# Reading an antibody interface on ribosomal protein eL20, edit by edit

The target was eL20, a protein of the large ribosomal subunit; the chain shown may be only one domain of it.

Target sequence: MDGRSDGPMKAYRVSGTAPFGSQRQPFSYDLPAEDADAATHKVYSLLGSRHRVTRRSINIESVGEIDPRTSTEPTVLHHFRDEIAAKGGLIAQAAEEE

The binder was an antibody Fv, a heavy-chain and a light-chain variable domain, numbered sequentially along each chain.

Starting design: VH: EVKLVESEGGLVQPGSSMKFSCTASGFTFSNYAMAWVRQVPGKGLEWVANINYKGTNTDYLDSLKSRFIISRDNAKNILYLQMSSLKSEDTATYYCARRGHDHDMDYWGQGTTLTVSS VL: DIVMTQSQKFMSTSVGDRVSVTCKASQNVNNYLAWYQQKPGQSPKALIYSASNRFSGVPDRFTGSGSGTDFTLTINNVQSEDLAYFCQQFYGTPLTFGGGTKLEIK

Predicted complex (target, then binder):
């Protein structure tokens, strides 16, 4: 996860659009973060490093805290595994594998 | 419970201006993108405009962007649509819609009807 | 613009039947497709997002399938109401809708 230690981590979903190659496409990423700004920063970093997308070309549409039991993202499921187990397990299904 | 309530519609003359508001409750409004969609009587649905969660990014149907302005007040949980230079073809029921985090329109208001008639 | 085509504007059916409502996109929209239900005089209600996922509270007699350009909403055990069904793509702006399919219950 990131190296920040100032507050409890929460699960966030960040959604928007960005140019992936020659075409602007929607995205939605789940990730642990301390707050919405940190979640947004991580998405900018992710898109820049994995997809060579410039920060100026990214349009963030929404960012919000989610129940981690509704995520299919492995980093979220791992990070919140104790909370998920305590609350009775996953709600989301991995129906849309790539 | 998610609720979206549009302001009252009306009958106006061509060339007039009108502003719709949409009051949101039951969710954290400032976390969600919002949209306006309209439906011409007897015809299908037409997307009008989007606004991101902060109100810093907007997008419009090209034919409307010179006359329509979407905005939001996150402190009051209100979405707006300012319409100017109205034409008879703008006659429609206008819906406020919340855009889900998966980009769909997951909750819709009851709709408000604008009639533009000479 | 991405054109969404629902080739059947009206479909006659009976209570208890199984019907399939189709929607075709003019270009690939991956799974960025939603289905809405609209009763006469009412606003749309979300049924399916991301092509195949039901919204909370939507009965499992509604099933979405397909990806890319060809999408289907399957309705099992049709009820006794006249309802319209619309598809919408949210792959790119303008966020276009299909023309709608109205079930006529006999």
């Amino acid at each position: 996860m990131d190296g920040r230690s100032d507050g409890p981590m929460k699960a966030y979903r960040v959604s928007g659009t960005a140019p992936f190659g020659s075409q602007r496409q929607p995205f939605s990423y789940d990730l642990p973060a301390e707050d919405a700004d940190a979640a947004t920063h991580k998405v900018y970093s992710l898109l820049g490093s994995r997809h060579r997308v410039t920060r100026r070309s990214i349009n963030i549409e929404s960012v919000g805290e989610i129940d981690p039991r509704t995520s299919t993202e492995p980093t979220v499921l791992h990070h919140f595994r104790d909370e998920i187990a305590a609350k009775g397990g996953l709600i989301a299904q991995a129906a849309e594998e790539e | 419970e998610v609720k979206l309530v549009e302001s009252e519609g009306g009958l106006v003359q061509p060339g007039s201006s009108m502003k719709f508001s949409c009051t949101a409750s039951g969710f954290t409004f400032s976390n969600y993108a919002m949209a306006w969609v309209r439906q011409v009587p007897g015809k299908g649905l037409e997307w009008v405009a989007n606004i991101n969660y902060k109100g810093t990014n907007t997008d419009y149907l090209d034919s409307l962007k010179s006359r329509f302005i979407i905005s939001r007040d996150n402190a009051k949980n209100i979405l707006y649509l300012q319409m100017s230079s109205l034409k008879s073809e703008d006659t429609a029921t206008y819906y406020c819609a919340r855009r889900g985090h998966d980009h769909d329109m997951d909750y819709w208001g009851q709709g408000t009807t604008l009639t533009v008639s000479s | 613009d991405i054109v969404m085509t629902q080739s059947q504007k009206f479909m006659s059916t009976s209570v208890g039947d199984r019907v399939s409502v189709t929607c075709k996109a003019s270009q690939n929209v991956n799974n960025y497709l939603a289905w809405y239900q609209q009763k006469p005089g009412q606003s749309p209600k979300a049924l399916i997002y991301s092509a195949s996922n039901r919204f909370s509270g939507v009965p499992d007699r509604f099933t979405g399938s397909g990806s890319g350009t060809d999408f289907t909403l399957t309705i099992n055990n049709v009820q006794s109401e006249d309802l319209a069904y619309f598809c919408q793509q949210f792959y790119g702006t303008p966020l276009t809708f299909g023309g709608g399919t109205k079930l006529e219950i006999k």

Everything below, structures and changes in binding alike, came out of a computational model; none of it was observed in an experiment.

In the starting pose, the heavy chain did most of the work. In CDR-H2, heavy-chain Tyr53 lay across target Ile60, Glu61, Ser62 and Val63, and heavy-chain Asn52 hydrogen-bonded to the backbone of target Ile60. Heavy-chain Asn31 and Ala33, in CDR-H1, rested on target Val63 and Glu61. In CDR-H3, heavy-chain Arg99 and Asp102 formed salt bridges with target Glu61 and Arg13, while His101 and His103 reached the strands around target Arg13 to Phe27. The light chain contributed Tyr32 and Tyr91, near target Pro26.

Each mutant below was built from the best design so far and compared with it.

## Heavy-chain His101Phe/light-chain Asn31Lys

This mutant paired a CDR-H3 edit with one in CDR-L1. Its predicted binding was stronger, so both edits were carried forward. Heavy-chain His101 had touched target Arg13 and hydrogen-bonded to Ser62. Phe101 gave up that side-chain bond but lay against target Arg13, Ser62 and Gly64, keeping its backbone bonds to Ser15 and Ser28. The broader nonpolar contact may have repaid the lost bond. Light-chain residue 31 had no lasting target contact before or after.

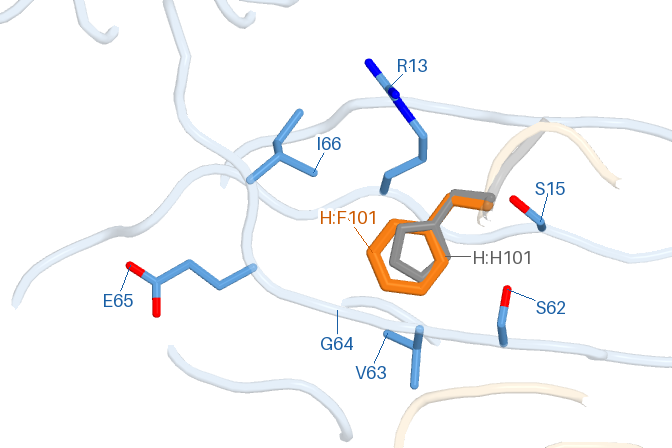
Heavy-chain His101Phe near target Arg13, Ser62 and Gly64, with the old side chain gray, the new one orange and the target's residues blue. Here and below, any dashes link polar atoms that lie close in one sampled model; only those that persist from model to model count as bonds in the text.

## Light-chain Tyr32Gly/light-chain Tyr91Ile

Here both light-chain tyrosines were replaced, in CDR-L1 and CDR-L3. The mutant ranked lower in the prediction and was set aside. Tyr32 had rested on target Pro26, and Gly32 touched nothing. Tyr91 had covered target Gln23, Gln25 and Pro26, whereas Ile91 kept only Pro26. The whole pose also shifted. Losing two aromatic rings probably left this edge poorly covered, though the pair cannot be separated.

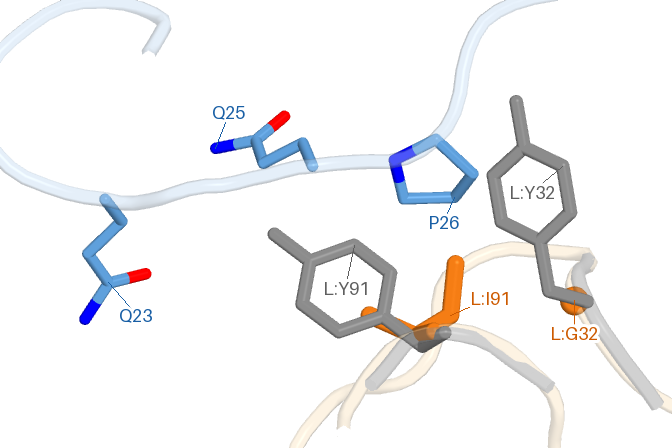
Light-chain Tyr32Gly and Tyr91Ile near target Gln23, Gln25 and Pro26.

## Heavy-chain His103Pro/light-chain Arg54Ser

This mutant changed the CDR-H3 residue His103 and the CDR-L2 residue Arg54. Predicted binding was weaker, and the best design so far stood. His103 had sat against target Ser15, Gly16 and Pro26, with side-chain hydrogen bonds to the backbone of Phe27 and to Glu61. Pro103 kept none of this, plausibly because its side chain cannot hydrogen-bond. Light-chain Arg54 had only grazed target Gln93, so its loss looks minor.

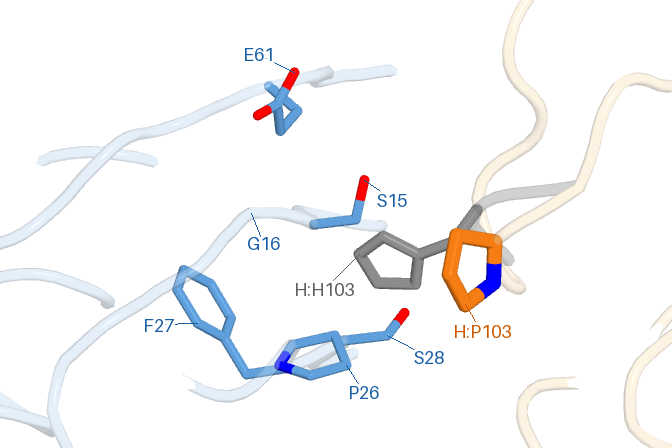
Heavy-chain His103Pro near target Ser15, Pro26, Phe27 and Glu61.

## Heavy-chain Tyr53Val/heavy-chain Phe101Tyr

These edits fell in CDR-H2 and CDR-H3. Together they were predicted to destabilize the complex severely, and neither was kept. Tyr53 had spanned target Ile60 to Val63 and shared a backbone-to-backbone hydrogen bond with Glu61; Phe101 had lain on Arg13, Ser62 and Gly64. The model found no reliable pose for the mutant, so there were no new contacts to read. Valine's smaller, non-aromatic side chain may have been one cause, but the share owed to Tyr101 is unknown.

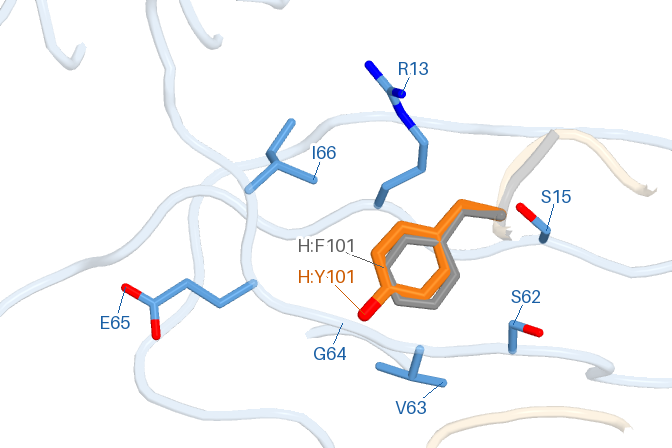
Heavy-chain Phe101Tyr near target Arg13, Ser62 and Gly64.

## Heavy-chain Tyr53Ile/light-chain Tyr91Val

This mutant put a branched aliphatic residue at each of two tyrosine positions. Predicted binding was much weaker, and the edits were dropped. Heavy-chain Ile53 still met target Ile60 and Glu61 but lost Ser62, Val63 and the backbone bond to Glu61. Neighboring heavy-chain Asn52 and Asn57 lost their hydrogen bonds to target Ile60 and Asn59. Light-chain Val91 merely skimmed Arg24, Gln25 and Pro26. Both replacements were smaller than tyrosine, which probably reduced coverage on both chains.

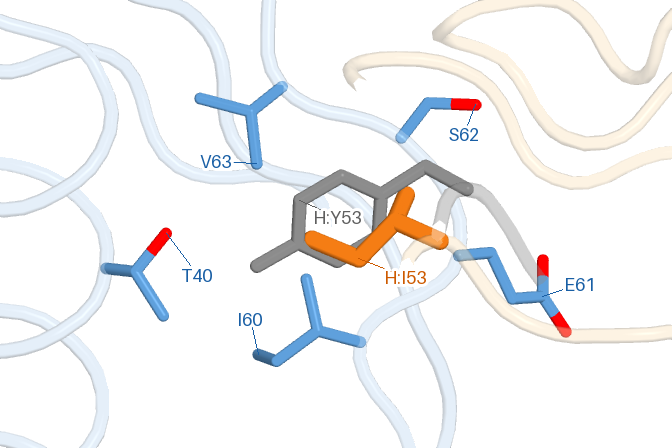
Heavy-chain Tyr53Ile near target Ile60, Glu61, Ser62 and Val63.

## Heavy-chain Tyr53Glu/light-chain Arg54Lys

Position 53 received an acid here, alongside a conservative change in CDR-L2. The pair was predicted to diminish binding greatly and was not adopted. No trustworthy pose emerged, so the contacts cannot explain the result directly. One likely factor was charge: heavy-chain Tyr53 had sat against target Glu61, and a second negative group there should repel it. Light-chain Arg54 had made only slight contact with target Gln93.

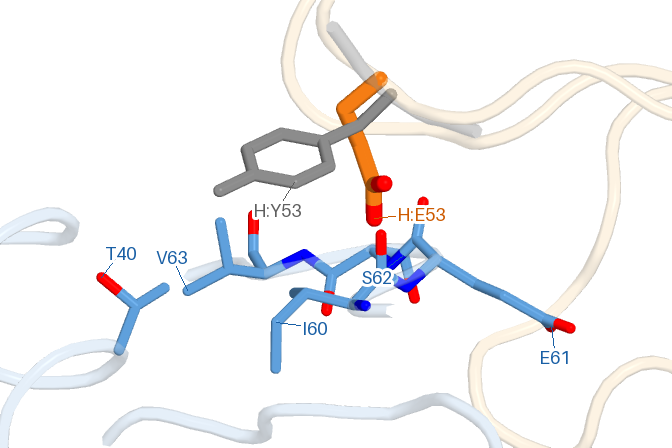
Heavy-chain Tyr53Glu, laid onto the earlier design's pose, near target Ile60, Glu61, Ser62 and Val63.

## Heavy-chain Ala33Ser/heavy-chain Asn52Asp

Two small changes were made side by side, in CDR-H1 and CDR-H2. The mutant ranked far lower in the prediction, leaving the best design so far in place. Both Ala33 and Asn52 had rested on target Glu61, and Asn52 also hydrogen-bonded to the backbone of Ile60. Again the model gave no dependable pose. Asp52 would bring negative charge toward Glu61, a plausible problem, but the effect of Ser33 alone remains unknown.

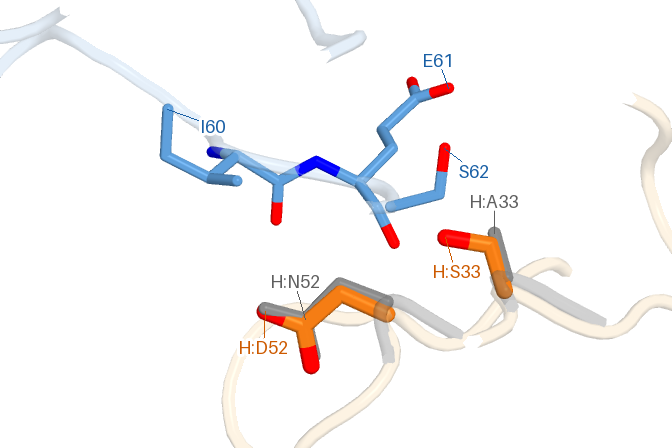
Heavy-chain Ala33Ser and Asn52Asp, laid onto the earlier design's pose, near target Ile60, Glu61 and Ser62.

## Heavy-chain Ala33Lys/light-chain Phe90Met

This mutant placed a long basic residue in CDR-H1 and altered CDR-L3. It was predicted to destabilize the complex strongly, so neither edit advanced. Yet heavy-chain Lys33 gained a salt bridge with target Glu61 and a backbone hydrogen bond to Ser62. Meanwhile, heavy-chain Asn52 lost its bond to Ile60, and Asn57 lost its contacts with Asn59. Lysine's greater size may have disturbed these neighbors. Light-chain residue 90 touched target Pro26 only lightly in either form.

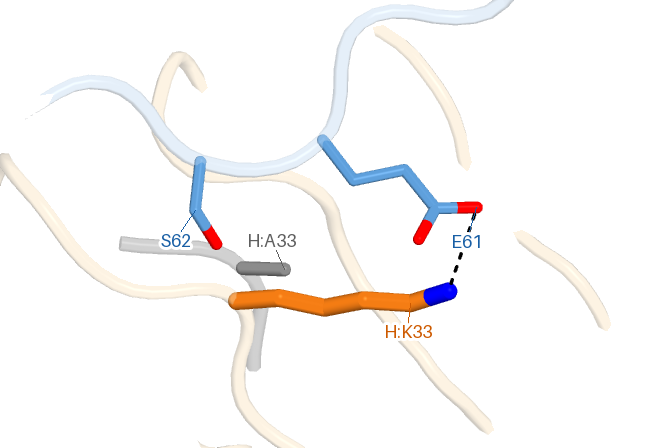
Heavy-chain Ala33Lys near target Glu61 and Ser62.

## Heavy-chain Phe101His/light-chain Asn53Tyr

Histidine returned to heavy-chain position 101, together with a tyrosine in CDR-L2. Predicted binding was diminished, and Phe101 stayed. His101 regained its side-chain hydrogen bond to target Ser62 but no longer lay against that residue; contacts with Arg13 and Gly64 remained, as did the backbone bonds to Ser15 and Ser28. Light-chain Tyr53 even added contacts with Gln93 and Ala94. The result fits a preference for a nonpolar ring at 101, though the light-chain edit clouds it.

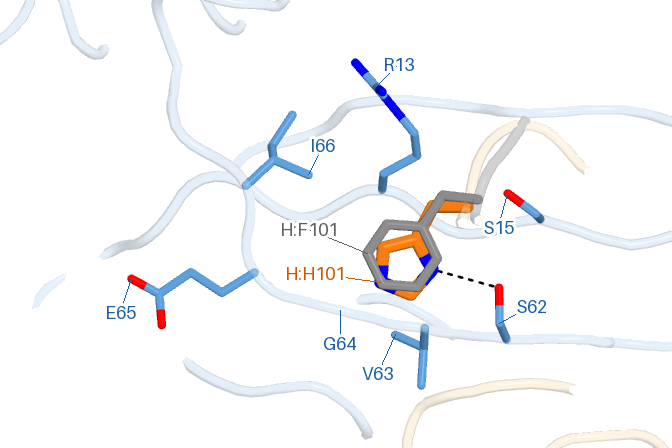
Heavy-chain Phe101His near target Arg13, Ser15, Ser62 and Gly64.

## Heavy-chain Asn31Ser/heavy-chain Asp102Tyr

These edits changed CDR-H1 and CDR-H3. The mutant was predicted to boost binding and became the best design so far, with both edits retained. Ser31 kept the backbone-to-backbone hydrogen bond with target Val63 and added one from its side chain to that residue's backbone. By this stage Asp102 had only brushed target Ser28; Tyr102 lay on Arg13 and Ser28 and hydrogen-bonded to Arg13. Tyrosine's larger aromatic surface probably helped, but the two edits were never separated. Heavy-chain Asn57 lost its contacts with Asn59.

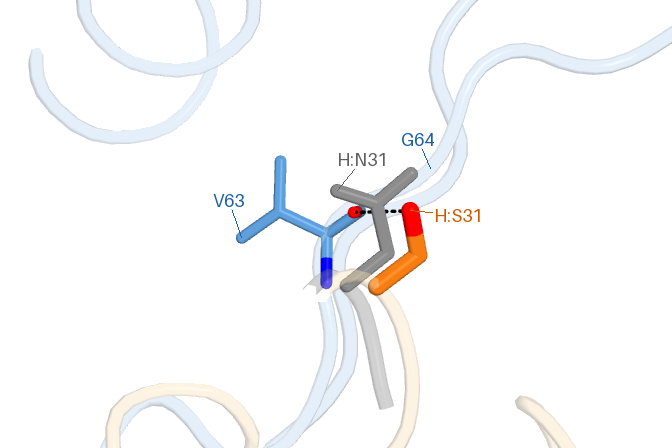
Heavy-chain Asn31Ser near target Val63 and Gly64.

## Heavy-chain Phe101His/heavy-chain Tyr102Thr

Two neighboring CDR-H3 rings were replaced at once. Predicted binding was much weaker, and both edits were rejected. His101 kept target Arg13 but lost Ser62, Val63 and Gly64. Thr102 touched nothing, where Tyr102 had engaged Arg13 and Ser28. Heavy-chain His103 also lost its hydrogen bond to Ser28. The loss of aromatic surface at both positions is a reasonable explanation, with the shares unresolved.

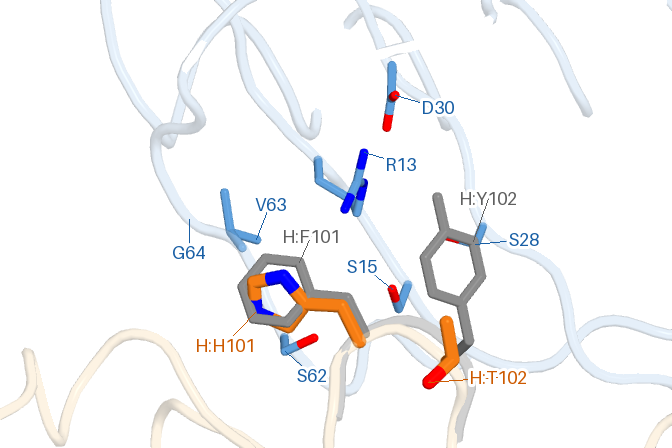
Heavy-chain Phe101His and Tyr102Thr near target Arg13, Ser28, Ser62 and Gly64.

## Heavy-chain Ser31Glu/heavy-chain His103Asn

This mutant carried an acid in CDR-H1 and a smaller polar residue in CDR-H3. It ranked far lower by prediction and went no further. Glu31 kept the backbone pairing with target Val63 and leaned on Val63 and Gly64, but lost the side-chain hydrogen bond. Asn103 only skimmed the surface where His103 had held Phe27, Ser28 and Glu61 through hydrogen bonds. Asparagine's smaller size may explain that poor reach; Glu31 could also have contributed.

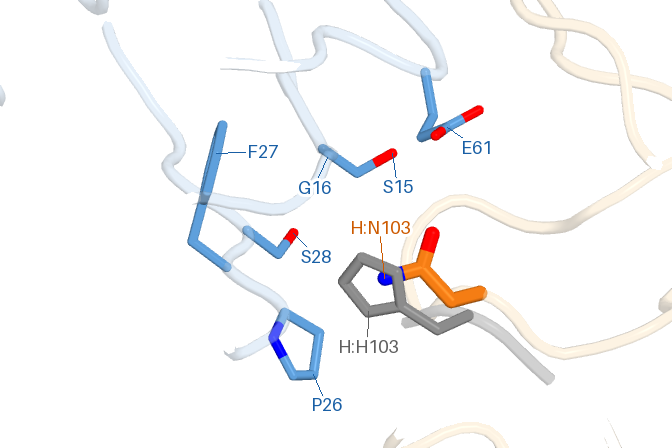
Heavy-chain His103Asn near target Ser15, Pro26, Phe27, Ser28 and Glu61.

## Heavy-chain Tyr53Gln/heavy-chain His103Trp

Two well-connected heavy-chain positions changed together. The complex was predicted to be strongly destabilized, so Tyr53 and His103 remained. Before the edits, Tyr53 had covered target Ile60 to Val63, and His103 had hydrogen-bonded to Phe27, Ser28 and Glu61. No reliable pose was available afterward. Gln53 lacks an aromatic ring and Trp103 is much bulkier than histidine; either could have hurt.

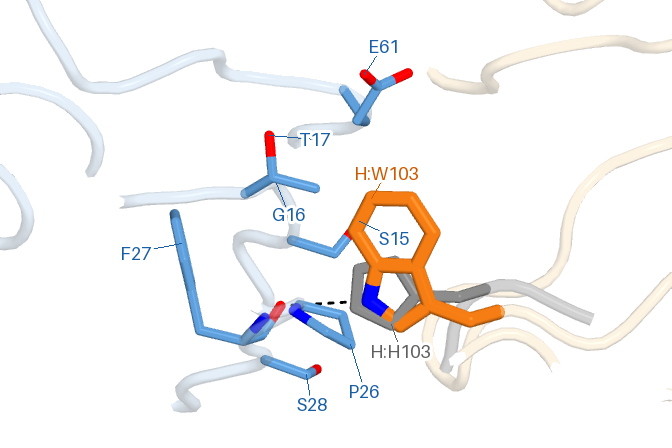
Heavy-chain His103Trp near target Ser15, Pro26, Phe27, Ser28 and Glu61.

## Heavy-chain Ser31Val/heavy-chain Ala33Gln

Both edits were in CDR-H1. Predicted binding was weaker, and the pair was discarded. Val31 kept its backbone bond and rested on target Val63 and Gly64, but could not replace serine's side-chain hydrogen bond. Gln33 gained hydrogen bonds to Glu61, while heavy-chain Arg99 lost its salt bridge, and His103 its hydrogen bond, to the same residue. The new polar contacts perhaps did not make up for the lost charge pairing.

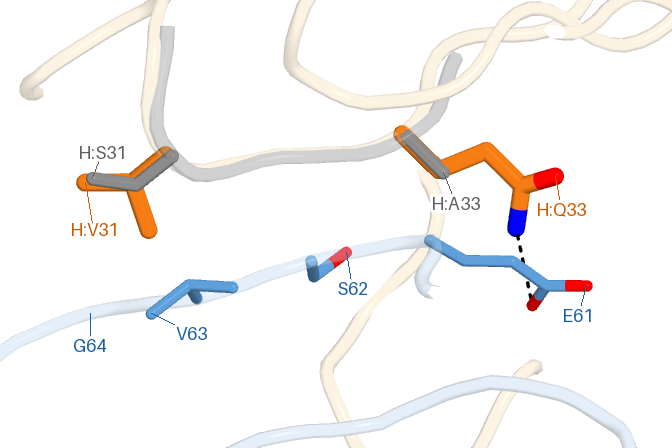
Heavy-chain Ser31Val and Ala33Gln near target Glu61, Ser62, Val63 and Gly64.

## Heavy-chain Ser31Tyr/light-chain Tyr32Phe

One edit added a hydroxyl-bearing ring in CDR-H1; the other removed a hydroxyl in CDR-L1. Predicted binding was essentially unchanged, and the best design so far was kept. Heavy-chain Tyr31 held its backbone bond and spread over target Val63, Gly64 and Glu65. Light-chain Phe32 still rested on Pro26 but lost the hydrogen bond to its backbone. Gains and losses may have balanced.

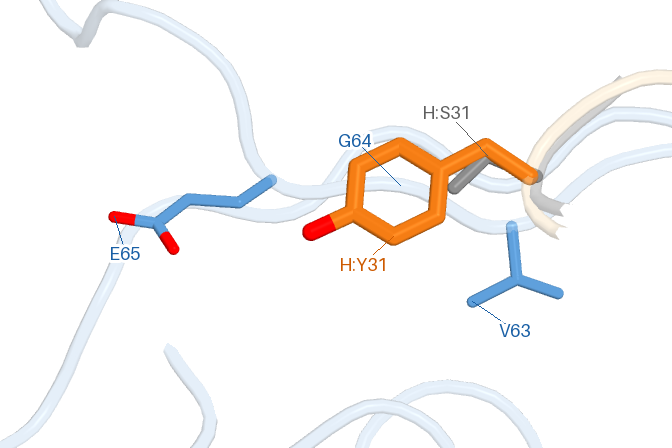
Heavy-chain Ser31Tyr near target Val63, Gly64 and Glu65.

## Heavy-chain Arg99Phe/light-chain Phe90Leu

This mutant removed a positive charge from CDR-H3 and trimmed a ring in CDR-L3. It ranked lower in the prediction, and Arg99 stayed. Arg99 had formed a salt bridge with target Glu61; uncharged Phe99 could not, and made no lasting contact. Heavy-chain His103 also lost its hydrogen bonds to Ser28 and Glu61. Light-chain residue 90 grazed Pro26 both before and after, so the lost charge pair is the likelier cause.

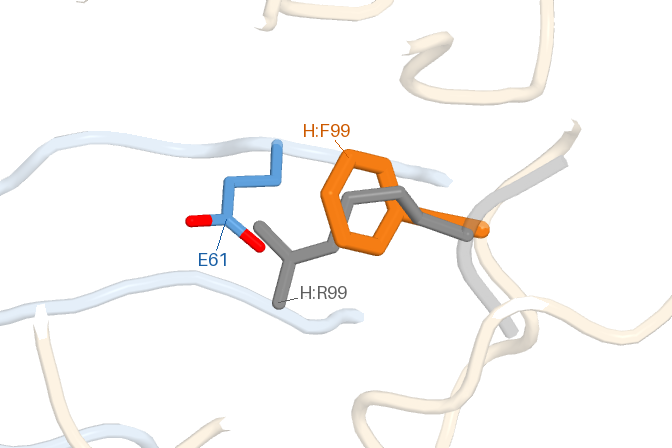
Heavy-chain Arg99Phe near target Glu61.

## Heavy-chain Tyr53His/light-chain Arg54Tyr

Another ring was tried at heavy-chain position 53, with a tyrosine in CDR-L2. Predicted binding stayed about the same, and the edits were not carried forward. His53 kept every contact of Tyr53 with target Ile60 to Val63, including the backbone pairing, and added a side-chain hydrogen bond to the backbone of Glu61. Its aromatic character may be why it was tolerated. Light-chain residue 54 made only a passing contact in either form.

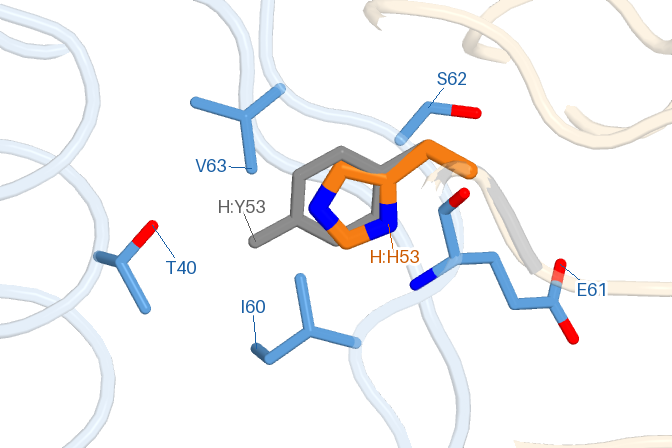
Heavy-chain Tyr53His near target Ile60, Glu61, Ser62 and Val63.

## The final design

The best design overall was the mutant that added heavy-chain Asn31Ser/Asp102Tyr to heavy-chain His101Phe/light-chain Asn31Lys. Its predicted binding was far stronger than the starting design's.

Final design: VH: EVKLVESEGGLVQPGSSMKFSCTASGFTFSSYAMAWVRQVPGKGLEWVANINYKGTNTDYLDSLKSRFIISRDNAKNILYLQMSSLKSEDTATYYCARRGFYHDMDYWGQGTTLTVSS VL: DIVMTQSQKFMSTSVGDRVSVTCKASQNVNKYLAWYQQKPGQSPKALIYSASNRFSGVPDRFTGSGSGTDFTLTINNVQSEDLAYFCQQFYGTPLTFGGGTKLEIK

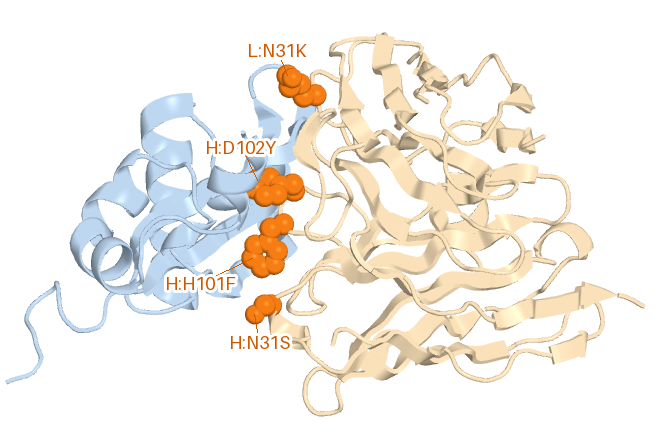
The whole final complex, with the target pale blue, the binder pale orange and the side chains that differ from the start shown as orange spheres.

## What this target wants from a binder

The predictions favor a heavy chain that grips the target strand from Ile60 to Gly64 while CDR-H3 reaches Arg13 and the Pro26 to Ser28 stretch. At heavy-chain 53, they favor an aromatic ring: tyrosine and histidine ranked alike, while mutants with valine, isoleucine, glutamate or glutamine fell far behind, always with a second edit present. Position 101 appears to suit phenylalanine better than histidine, and 102 appears to suit tyrosine, which can engage Arg13.

Around target Glu61, the predictions favor keeping Arg99 for its positive charge, small Ala33 and neutral Asn52. Extra positive charge is no sure gain, as Lys33 showed. His103 is best left alone, since proline, asparagine and tryptophan all appeared in weaker mutants. Position 31 is more forgiving: serine and tyrosine both appeared in top-ranked mutants, while valine and glutamate came with losses that other edits may have caused.

On the light chain, the predictions favor rings at 32 and 91 beside Pro26; phenylalanine seemed acceptable at 32. What to avoid, then, is small or aliphatic replacements for the key rings, and acids facing Glu61.